# Editing a nanobody against orotate phosphoribosyltransferase

The target is orotate phosphoribosyltransferase from Bacillota: MFNQSFTVSYPKNPAINLKVVPGHFTTNHFHTNSYLDLDNLKSSATIARSVAVELAAPYLTDTPADTIVCMEGTEVVGAYLAQELMKKGIAYINQVKDIYVVTPASNVHRKLIFHSNTQELIVNRNIILLVSSISSGITLYGALDCLSYYGGRIVGISALFNAFPERHKHKIHSLFTNVNIPDYQIFSPSECPMCKAGYKLDAIIVHDGYIKIQ

The starting nanobody, numbered sequentially along its chain, is: QVKLEESGGGSVQTGGSLRLTCAASGRSVNDFNVGWFRQAPGKEREFVSGINVILQMRGYADSVKGRFTISRDNAKNTVDLQMNSLKPEDTAIYYCAAMDPLTRKFEVENILYWGQGTQVTVSS

Folding the sequences together gives this model.
């Protein structure tokens, strides 16, 4: 049972769901008791469109947006999100403009950058940041620092999953949270109870899956 | 030696609720992965719910997910199963079970200690 994955469904639309894989996992920054498989939400055109409808809702009437910056393989969702934000409606604020979808590059030190052709889509633009999952916040703050460096204005942050503790600094709109996965936990490597108990690491988490260790 | 004693079984109507308690003696419930199995008439024991103390995760069989909640009380040395929205299909003898905390799967073969069981009957 505990080595078996299980599914968590989005209440408003159960076709939107994620798979939870229990185990001992690591990222570059923390250990966790769960791998969250969000791949279907990012790669299925039908499901990604439904995801975008849910993520667009908080922005439709009051959030002018010029650019969606996509992280962690969210480009398909981002394209549908841009289309949903541009839809026609009496109170819809983005209906008469184009919205660009961009992904930052990485340099050799894995620092986020924008090349010259995309920098003009960031500078003095209203930006919605779209990420796959937020746990420790390290990737989130790295992206926010990058956008600030290039002169972008953050008008929204959206995630498929958000386990970042309650924050007053930034409102994060997400499909899934710790309410949906109450047992999801992260640990610093030095304080990981799974390491202390002798559980070997099962895998390294990457943005499009995991790499088994063994 | 570890002893597991179940309580809280009984009869309820469909849609009712029951709370089962597994009281451990001899050792702490934190020394084990503790859970619940059930056995309906003519069927084999099946996993219902369990707590992995090292992963700090709870697991549920698909048939009970969203209706049952497992919890642990370290001060009382107990593991409880709150059963809501009960159905006739939940009628069974419910067994408390404990296994090694390094063992991840709740399977009959991995169980070190069993309780005596408590009957749950759900009528229409």
């Amino acid at each position: 049972m505990f080595n078996q994955s299980f599914t968590v469904s989005y209440p408003k639309n159960p076709a939107i769901n994620l798979k939870v894989v229990p185990g001992h996992f690591t990222t570059n920054h923390f250990h966790t008791n769960s791998y969250l498989d969000l791949d279907n939400l990012k790669s299925s055109a039908t499901i990604a469109r439904s995801v975008a409808v849910e993520l667009a809702a908080p922005y439709l009437t009051d959030t002018p947006a010029d650019t969606i910056v996509c992280m962690e393989g969210t480009e398909v969702v981002g394209a549908y999100l841009a289309q949903e934000l541009m839809k026609k409606g009496i109170a819809y604020i983005n209906q008469v403009k184009d919205i660009y979808v961009v992904t930052p590059a990485s340099n050799v030190h894995r620092k986020l950058i924008f090349h010259s052709n995309t920098q003009e889509l960031i500078v003095n633009r209203n930006i919605i940041l779209l990420v796959s999952s937020i746990s420790s916040g390290i990737t989130l703050y790295g992206a926010l620092d990058c956008l600030s460096y290039y002169g972008g204005r953050i008008v929204g942050i959206s995630a498929l999953f958000n386990a970042f503790p309650e924050r007053h600094k930034h409102k994060i709109h997400s499909l899934f949270t710790n309410v949906n996965i109450p047992d999801y936990q992260i640990f610093s490597p030095s304080e990981c109870p799974m390491c202390k108990a002798g559980y070997k690491l099962d895998a390294i988490i990457v943005h499009d899956g995991y790499i088994k260790i063994q | 030696q570890v002893k597991l004693e179940e309580s809280g079984g009984g009869s309820v109507q469909t849609g009712g609720s029951l709370r089962l308690t597994c009281a451990a003696s001899g050792r702490s419930v934190n020394d084990f992965n503790v859970g619940w199995f059930r056995q309906a008439p003519g069927k084999e024991r099946e996993f219902v719910s369990g707590i992995n103390v090292i992963l700090q995760m709870r697991g549920y069989a698909d048939s009970v997910k969203g209706r049952f909640t497992i919890s642990r009380d370290n001060a009382k040395n107990t593991v409880d199963l709150q059963m809501n929205s009960l159905k006739p299909e939940d009628t069974a003898i419910y067994y408390c079970a404990a296994m090694d905390p390094l063992t991840r799967k709740f399977e009959v073969e991995n169980i070190l200690y069993w309780g005596q069981g408590t009957q749950v009957t759900v009528s229409s």

All structures and binding outcomes here are computed from models of the target–binder complex, not measured.

## Round 1: R104V and F106A

In the binder's CDR3, Arg104 lies against target Asn3 and Tyr199 and forms a salt bridge with Asp202, while Phe106 rests on target Phe2. What binding outcome is expected from R104V and F106A relative to the starting design?

Prediction: Likely impaired. The variant finds no reliable pose. Losing a charge pair and an aromatic contact together may be the cause. The starting design remains the running best.

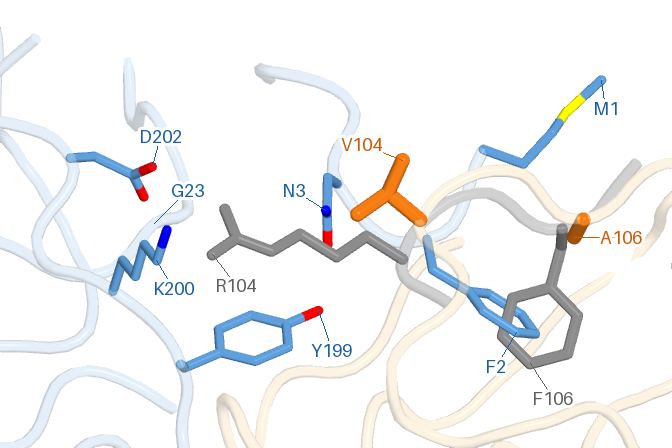
R104V and F106A near target Phe2, Asn3, Tyr199 and Asp202, with old side chains gray, new ones orange and target residues blue. Here and below, any dashes link polar atoms that lie close in one sampled model; some don't hold up in repeat predictions, and the text doesn't count them.

## Round 2: L102K

Binder Leu102, in CDR3, sits against target Tyr199. Could L102K weaken the interaction?

Prediction: Unlikely; it should strengthen it. Lysine keeps the Tyr199 contact, as its long carbon chain allows, but no new contact explains the gain. L102K joins the running best.

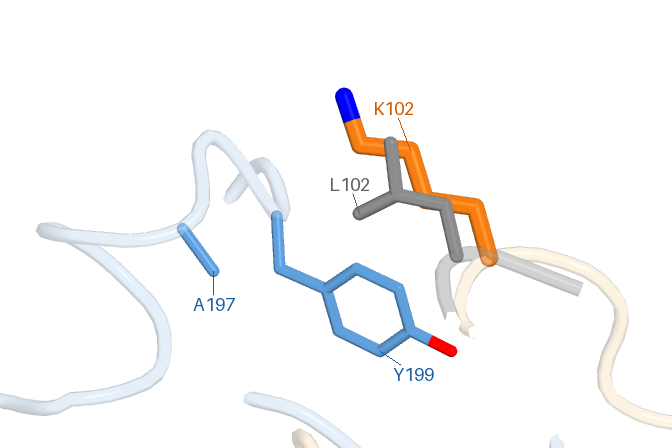
L102K beside target Ala197 and Tyr199.

## Round 3: N52D and L55N

In CDR2, binder Asn52 now only grazes target Tyr199. Leu55 nestles against target Gly23, Met194 and Tyr199, and its backbone hydrogen-bonds to Asn33. What happens to binding with N52D and L55N?

Prediction: It likely drops sharply. Asp52 meets target Phe2. Asn55 keeps the backbone bond and Met194 but leaves Gly23 and Tyr199, and binder Arg104 comes away from target Asn3 and Tyr199. A negative charge beside a nonpolar ring may be costly, though neither edit is tested alone. Both are dropped.

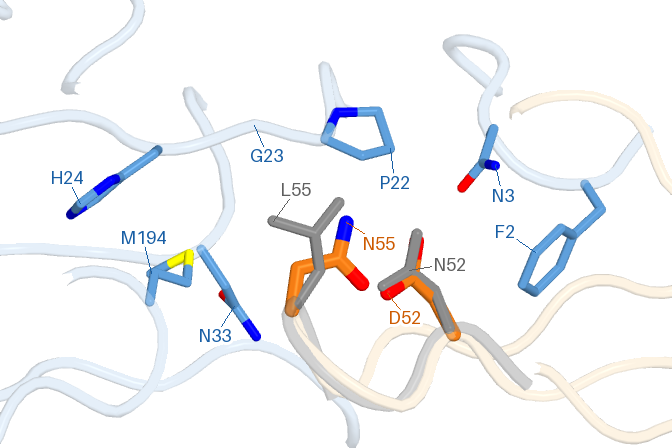
L55N and N52D near target Phe2, Gly23, Asn33 and Met194.

## Round 4: N52G, I54V and Q56P

Along CDR2, binder Asn52 brushes target Tyr199, Ile54 covers target Met194, Ala197 and Tyr199, and Gln56 hydrogen-bonds to target Gln185. Before N52G, I54V and Q56P go on the order sheet, do they hurt binding?

Prediction: Yes, modelled binding suffers badly, and no convincing pose emerges. Glycine loosens a backbone, proline constrains it and valine trims a nonpolar contact, so together they may distort the loop. The running best stands.

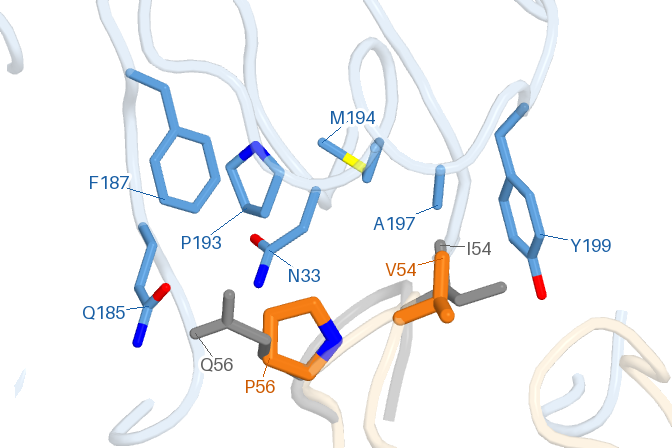
I54V and Q56P near target Gln185, Met194, Ala197 and Tyr199.

## Round 5: N52W, L55N and M57F

In CDR2, binder Asn52 skims target Tyr199, and Leu55 contacts target Gly23, Met194, Tyr199 and Asn33. Met57 lies among target Phe6, Pro22, Asn33 and Asp183. How are N52W, L55N and M57F expected to compare with the running best?

Prediction: Likely much improved. Trp52 reaches target Asn3, Gln4 and Pro22. Phe57 keeps methionine's partners and adds Val20 and Ser34, while Asn55 hydrogen-bonds to the backbones of Gly23 and Asn33. The binder's framework joins in, with Phe47 on target Gln4, Asp62 bonding to the Thr7 backbone and Lys65 on Phe6, although Lys102 leaves target Tyr199.

The larger rings plausibly cover more of this partly nonpolar surface, but the credit belongs to the set. All three edits carry forward.

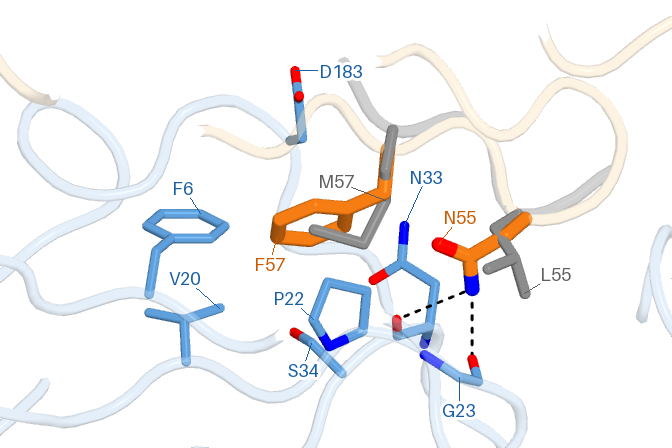
M57F and L55N among target Phe6, Val20, Pro22, Gly23 and Asn33.

## Round 6: F57A and F106Q

Binder Phe57 spans target Phe6, Val20, Pro22, Asn33, Ser34 and Asp183. Phe106 now hydrogen-bonds through its backbone to target Gln4. Could F57A and F106Q weaken the interaction?

Prediction: Yes, they likely weaken it greatly. The model cannot place the binder with confidence. Alanine would leave the broad site at 57 mostly empty, though F106Q may contribute too. Neither is kept.

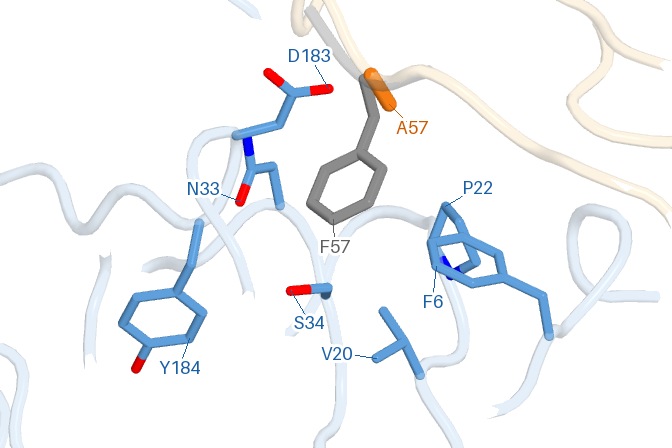
F57A, laid onto the earlier pose, near target Phe6, Val20 and Pro22.

## Round 7: N55L and K105I

Binder Asn55 hydrogen-bonds to target Gly23 and Asn33 and touches Tyr199. Lys105, in CDR3, lies along target Met1, Phe2 and Gln4. What happens to binding in the N55L, K105I variant?

Prediction: It likely goes up. Leu55 keeps the backbone bond to target Asn33 and fits against Pro22, Gly23, Met194 and Tyr199. Ile105 settles on target Asn3 and Gln4. Binder Phe47 and Trp52 shift onto target Phe6, Lys65 bonds to the Thr7 backbone, and Phe57 leaves Asn33.

Better nonpolar packing may outweigh asparagine's lost hydrogen bonds, though either edit could drive the gain. Both enter the running best.

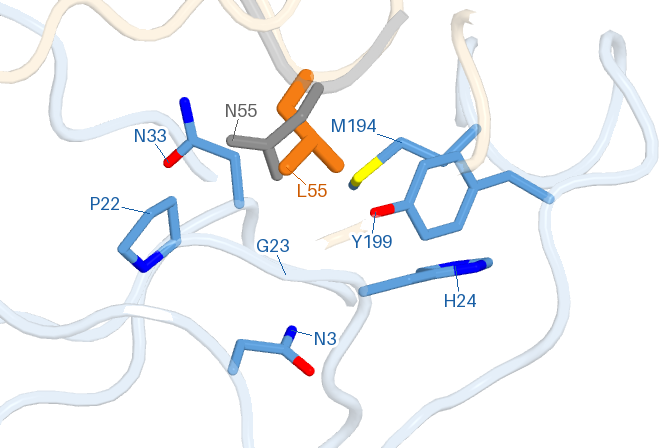
N55L among target Pro22, Gly23, Asn33, Met194 and Tyr199.

## Round 8: I54F and F57G

Binder Ile54 rests on target Met194, Ala197 and Tyr199, and Phe57 on target Phe6, Val20, Pro22 and Asp183. Before ordering I54F and F57G, should we expect them to hurt binding?

Prediction: Yes, binding is expected to suffer severely, with no dependable pose. Glycine removes all side-chain packing at 57, and a ring at 54 may crowd its neighbors. The running best is unchanged.

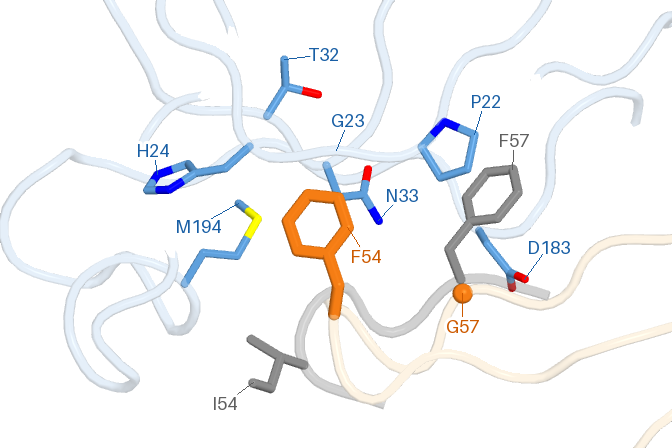
I54F and F57G, laid onto the earlier pose, near target Pro22, Asn33, Asp183 and Met194.

## Round 9: R58E and R104A

Binder Arg58, in CDR2, holds target Asp183 through a salt bridge, packing and a backbone hydrogen bond. Arg104 pairs with target Asp202, bonds to the Lys200 backbone and touches Asn3 and Tyr199. What is the expected outcome of R58E and R104A relative to the running best?

Prediction: Likely impaired. Glu58 retains only the backbone bond, and Ala104 is hardly in contact. Binder Lys102 gains target Gly198, while Ile105 loses target Asn3. The lost salt bridges probably matter, and Glu58 also puts like charges together. Both arginines stay.

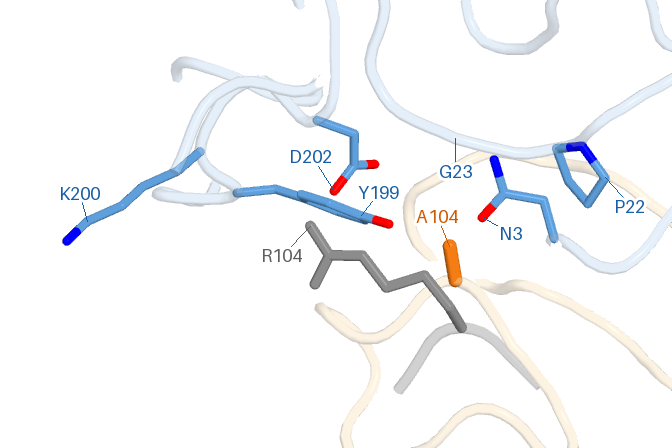
R104A near target Asn3, Tyr199, Lys200 and Asp202.

## Round 10: L55W and R104T

Binder Leu55 fits between target Pro22, Gly23, Met194 and Tyr199, while Arg104 reaches target Asn3, Tyr199, Lys200 and Asp202. Could L55W and R104T weaken the interaction?

Prediction: Yes, likely by a wide margin. No trustworthy pose results. Tryptophan may be too bulky for leucine's site, and threonine cannot form a salt bridge. Both edits are set aside.

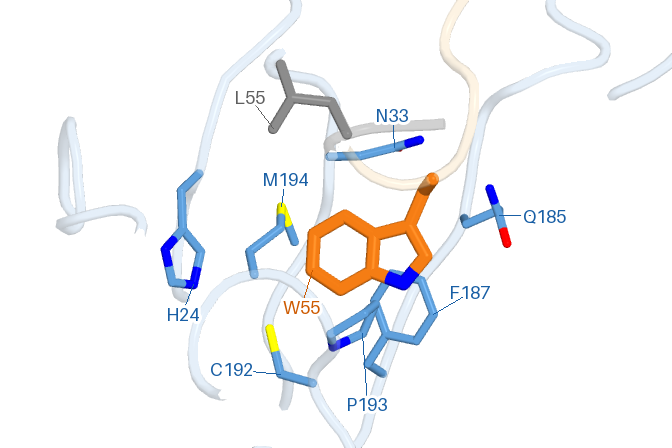
L55W, laid onto the earlier pose, near target His24, Asn33, Phe187 and Met194.

## Round 11: F57N

The ring of binder Phe57 contacts target Phe6, Val20, Pro22 and Asp183. What happens to binding in the F57N variant?

Prediction: It likely falls steeply. Asn57 keeps Pro22 and hydrogen-bonds to target Ser34 and the Asn33 backbone, but gives up the ring's other partners. Binder Phe47 and Trp52 also lose target Phe6, and Lys65 loses Thr7.

This lone edit suggests that a large nonpolar group at 57 supports a whole cluster around target Phe6, which new hydrogen bonds do not replace. Phe57 stays.

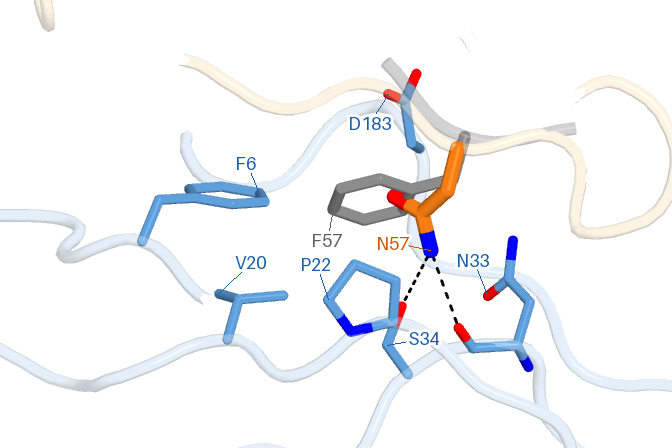
F57N among target Phe6, Val20, Pro22, Asn33 and Ser34.

## Round 12: L55P and R104H

Binder Leu55 touches target Pro22, Gly23, Met194 and Tyr199, with a backbone bond to Asn33. Arg104 links target Asn3, Tyr199, Lys200 and Asp202. Before L55P and R104H go on the order sheet, do they hurt binding?

Prediction: Yes, predicted binding suffers heavily. Pro55 lies against target Asn33, Phe187 and Met194 without the backbone bond. His104 touches target Gly23 and offers Asp202 a hydrogen bond in place of the salt bridge. Binder Gln56 also loses target Gln185. Proline's missing backbone NH and histidine's mostly neutral ring may both contribute. Neither carries forward.

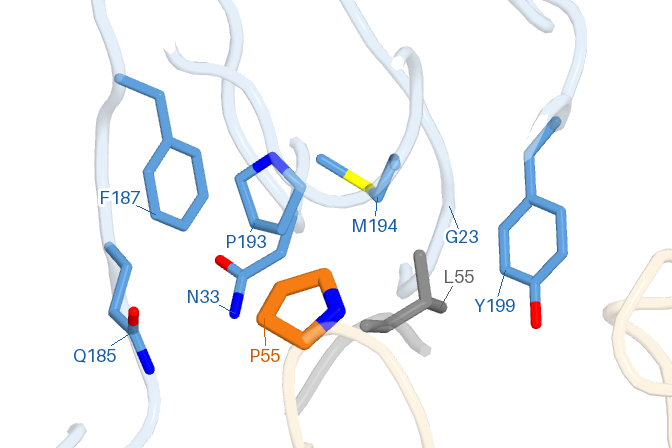
L55P near target Asn33, Phe187 and Met194.

## Round 13: Q56L and I105Y

Binder Gln56 hydrogen-bonds to target Gln185, and Ile105 leans on target Asn3 and Gln4. How should Q56L and I105Y bind relative to the running best?

Prediction: Likely much worse. Leu56 makes only glancing contacts. Tyr105 stretches along target Met1 through Gln4 and bonds to the Met1 backbone. Losing the Gln185 bond may cost something, and a chain end may be too mobile to reward extra contact, but the contacts do not clearly explain so large a drop. The running best holds.

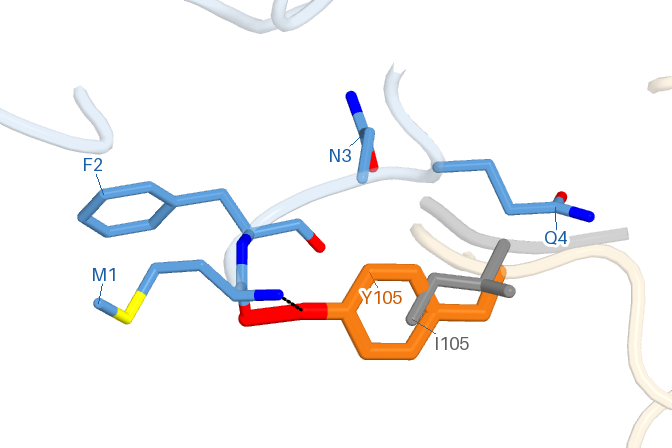
I105Y beside target Met1, Phe2, Asn3 and Gln4.

## Round 14: L55S

Binder Leu55 sets its side chain against target Pro22, Gly23, Met194 and Tyr199 and bonds through its backbone to Asn33. Could L55S weaken the interaction?

Prediction: Yes, it likely weakens it a great deal. Serine keeps only the backbone bond. Binder Gln56 loses target Gln185, Phe57 slides off target Phe6 toward Ser34 and Ile181, and Lys102 loses a bond to the target Ala197 backbone. Asparagine is accommodated in round 5, so serine's small size may matter more than its polarity. Leu55 stays.

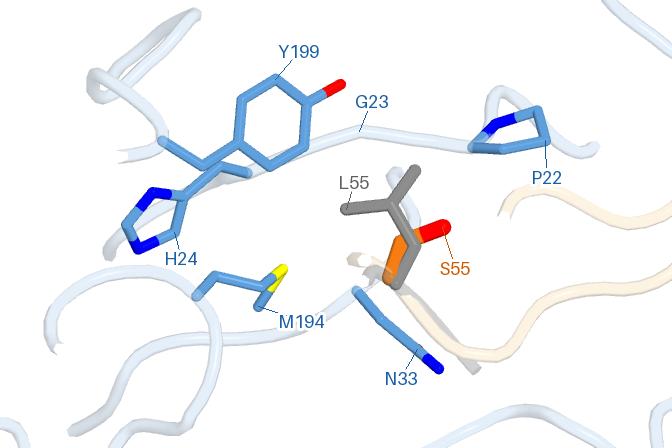
L55S among target Pro22, Gly23, Asn33, Met194 and Tyr199.

## Round 15: F106Y

Binder Phe106 makes a backbone hydrogen bond to target Gln4. What happens to binding with F106Y?

Prediction: It likely goes far down. The binder shifts position, putting Tyr106 against target Tyr210 and Lys212. Binder Ile54 loses target Ala197, and Leu55 loses target Pro22 and Gly23. The added hydroxyl may not fit the earlier arrangement, although the contacts do not show why. Phe106 is retained.

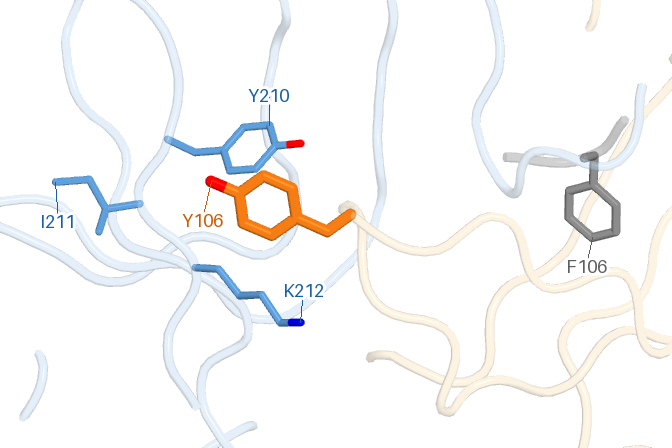
F106Y near target Tyr210, Ile211 and Lys212, with the old binder laid onto the new pose.

## Round 16: I54L

Binder Ile54 lies across target Met194, Ala197 and Tyr199. Before we order I54L, does it hurt binding?

Prediction: No, it is expected to be essentially neutral. Leucine keeps Ala197 and Tyr199 but loses Met194, and binder Gln56 loses its bond to target Gln185. Similar size and nonpolar character seem to suffice here. The running best keeps Ile54.

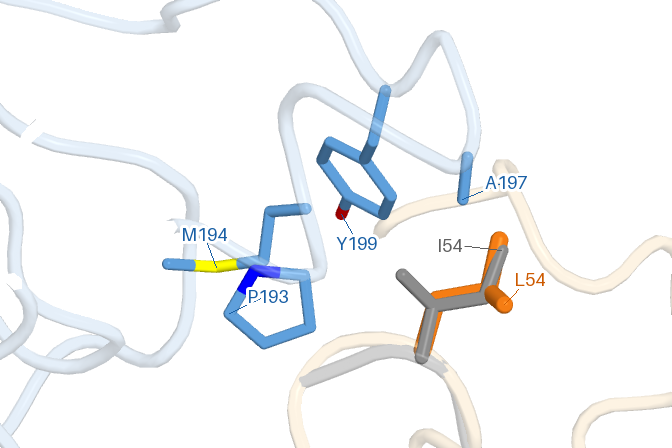
I54L beside target Met194, Ala197 and Tyr199.

## Round 17: L55M, R58L and R104G

Binder Leu55 sits among target Pro22, Gly23, Met194 and Tyr199, while Arg58 and Arg104 pair with target Asp183 and Asp202, respectively. What outcome is expected from L55M, R58L and R104G relative to the running best?

Prediction: Likely severely impaired. The binder's placement becomes uncertain. Removing both salt bridges is a plausible cause, so the result says little about methionine at 55. None of the edits is kept.

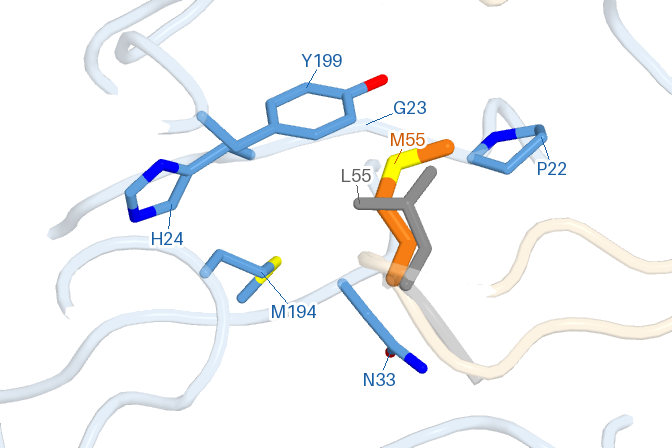
L55M, laid onto the earlier pose, near target Pro22, Gly23, Met194 and Tyr199.

## Round 18: W52N, F57M and M99I

Binder Trp52 covers target Gln4 and Phe6, and Phe57 meets target Phe6, Val20, Pro22 and Asp183. Met99, in CDR3, has no consistent partner on the target. Could W52N, F57M and M99I weaken the interaction?

Prediction: Yes, they likely weaken it substantially. Asn52 touches only target Phe2, Met57 gains Asn33 but misses Val20, and Ile99 makes no lasting contact. Binder Phe47 and Lys65 lose target Phe6 and Thr7. This roughly reverses round 5 and points to the aromatic pair, though an indirect effect of M99I remains possible. The running best stays.

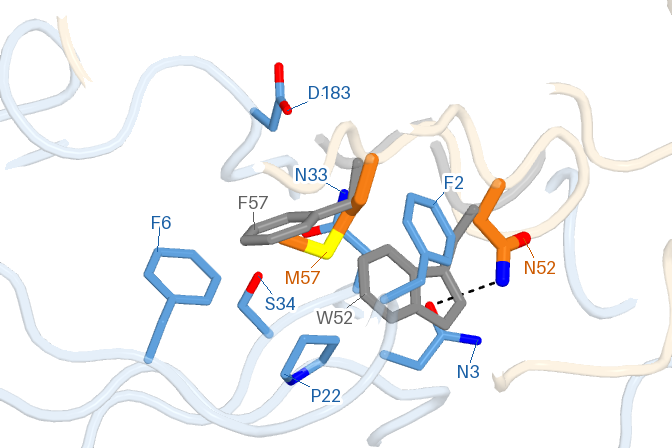
F57M and W52N near target Phe2, Phe6, Pro22 and Asn33.

## The overall best design

The design from round 7 is the overall best, predicted to bind far better than the start, with a confidently modelled interface. It carries N52W, M57F, L102K and K105I, with position 55 back at leucine.

Its sequence is: QVKLEESGGGSVQTGGSLRLTCAASGRSVNDFNVGWFRQAPGKEREFVSGIWVILQFRGYADSVKGRFTISRDNAKNTVDLQMNSLKPEDTAIYYCAAMDPKTRIFEVENILYWGQGTQVTVSS

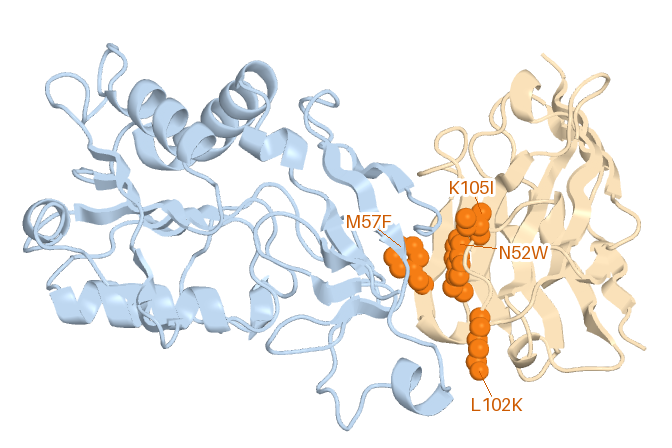
The final complex, with the target pale blue, the binder pale orange and side chains that differ from the start as orange spheres.

## What this target wants

The predictions favor a nonpolar CDR2 core. Binder Trp52 and Phe57, helped by framework Phe47, gather around target Phe6. Leu55 fills the space between target Pro22, Gly23, Met194 and Tyr199, with its backbone bonded to Asn33. Position 54 takes isoleucine or leucine against target Ala197 and Tyr199.

Around that core, they favor arginines at binder 58 and 104, facing target Asp183 and Asp202, though these are only tested alongside other edits. In CDR3, lysine is preferred to leucine at 102, phenylalanine to tyrosine at 106, and isoleucine at 105 is part of an improving pair. Gln56 offers a hydrogen bond to target Gln185 that appears dispensable in round 16.

The clearest edits to avoid are F57N, L55S and F106Y, each predicted to be very costly alone. Combinations that put glycine or proline into CDR2, or remove Arg104, also fare poorly in the models.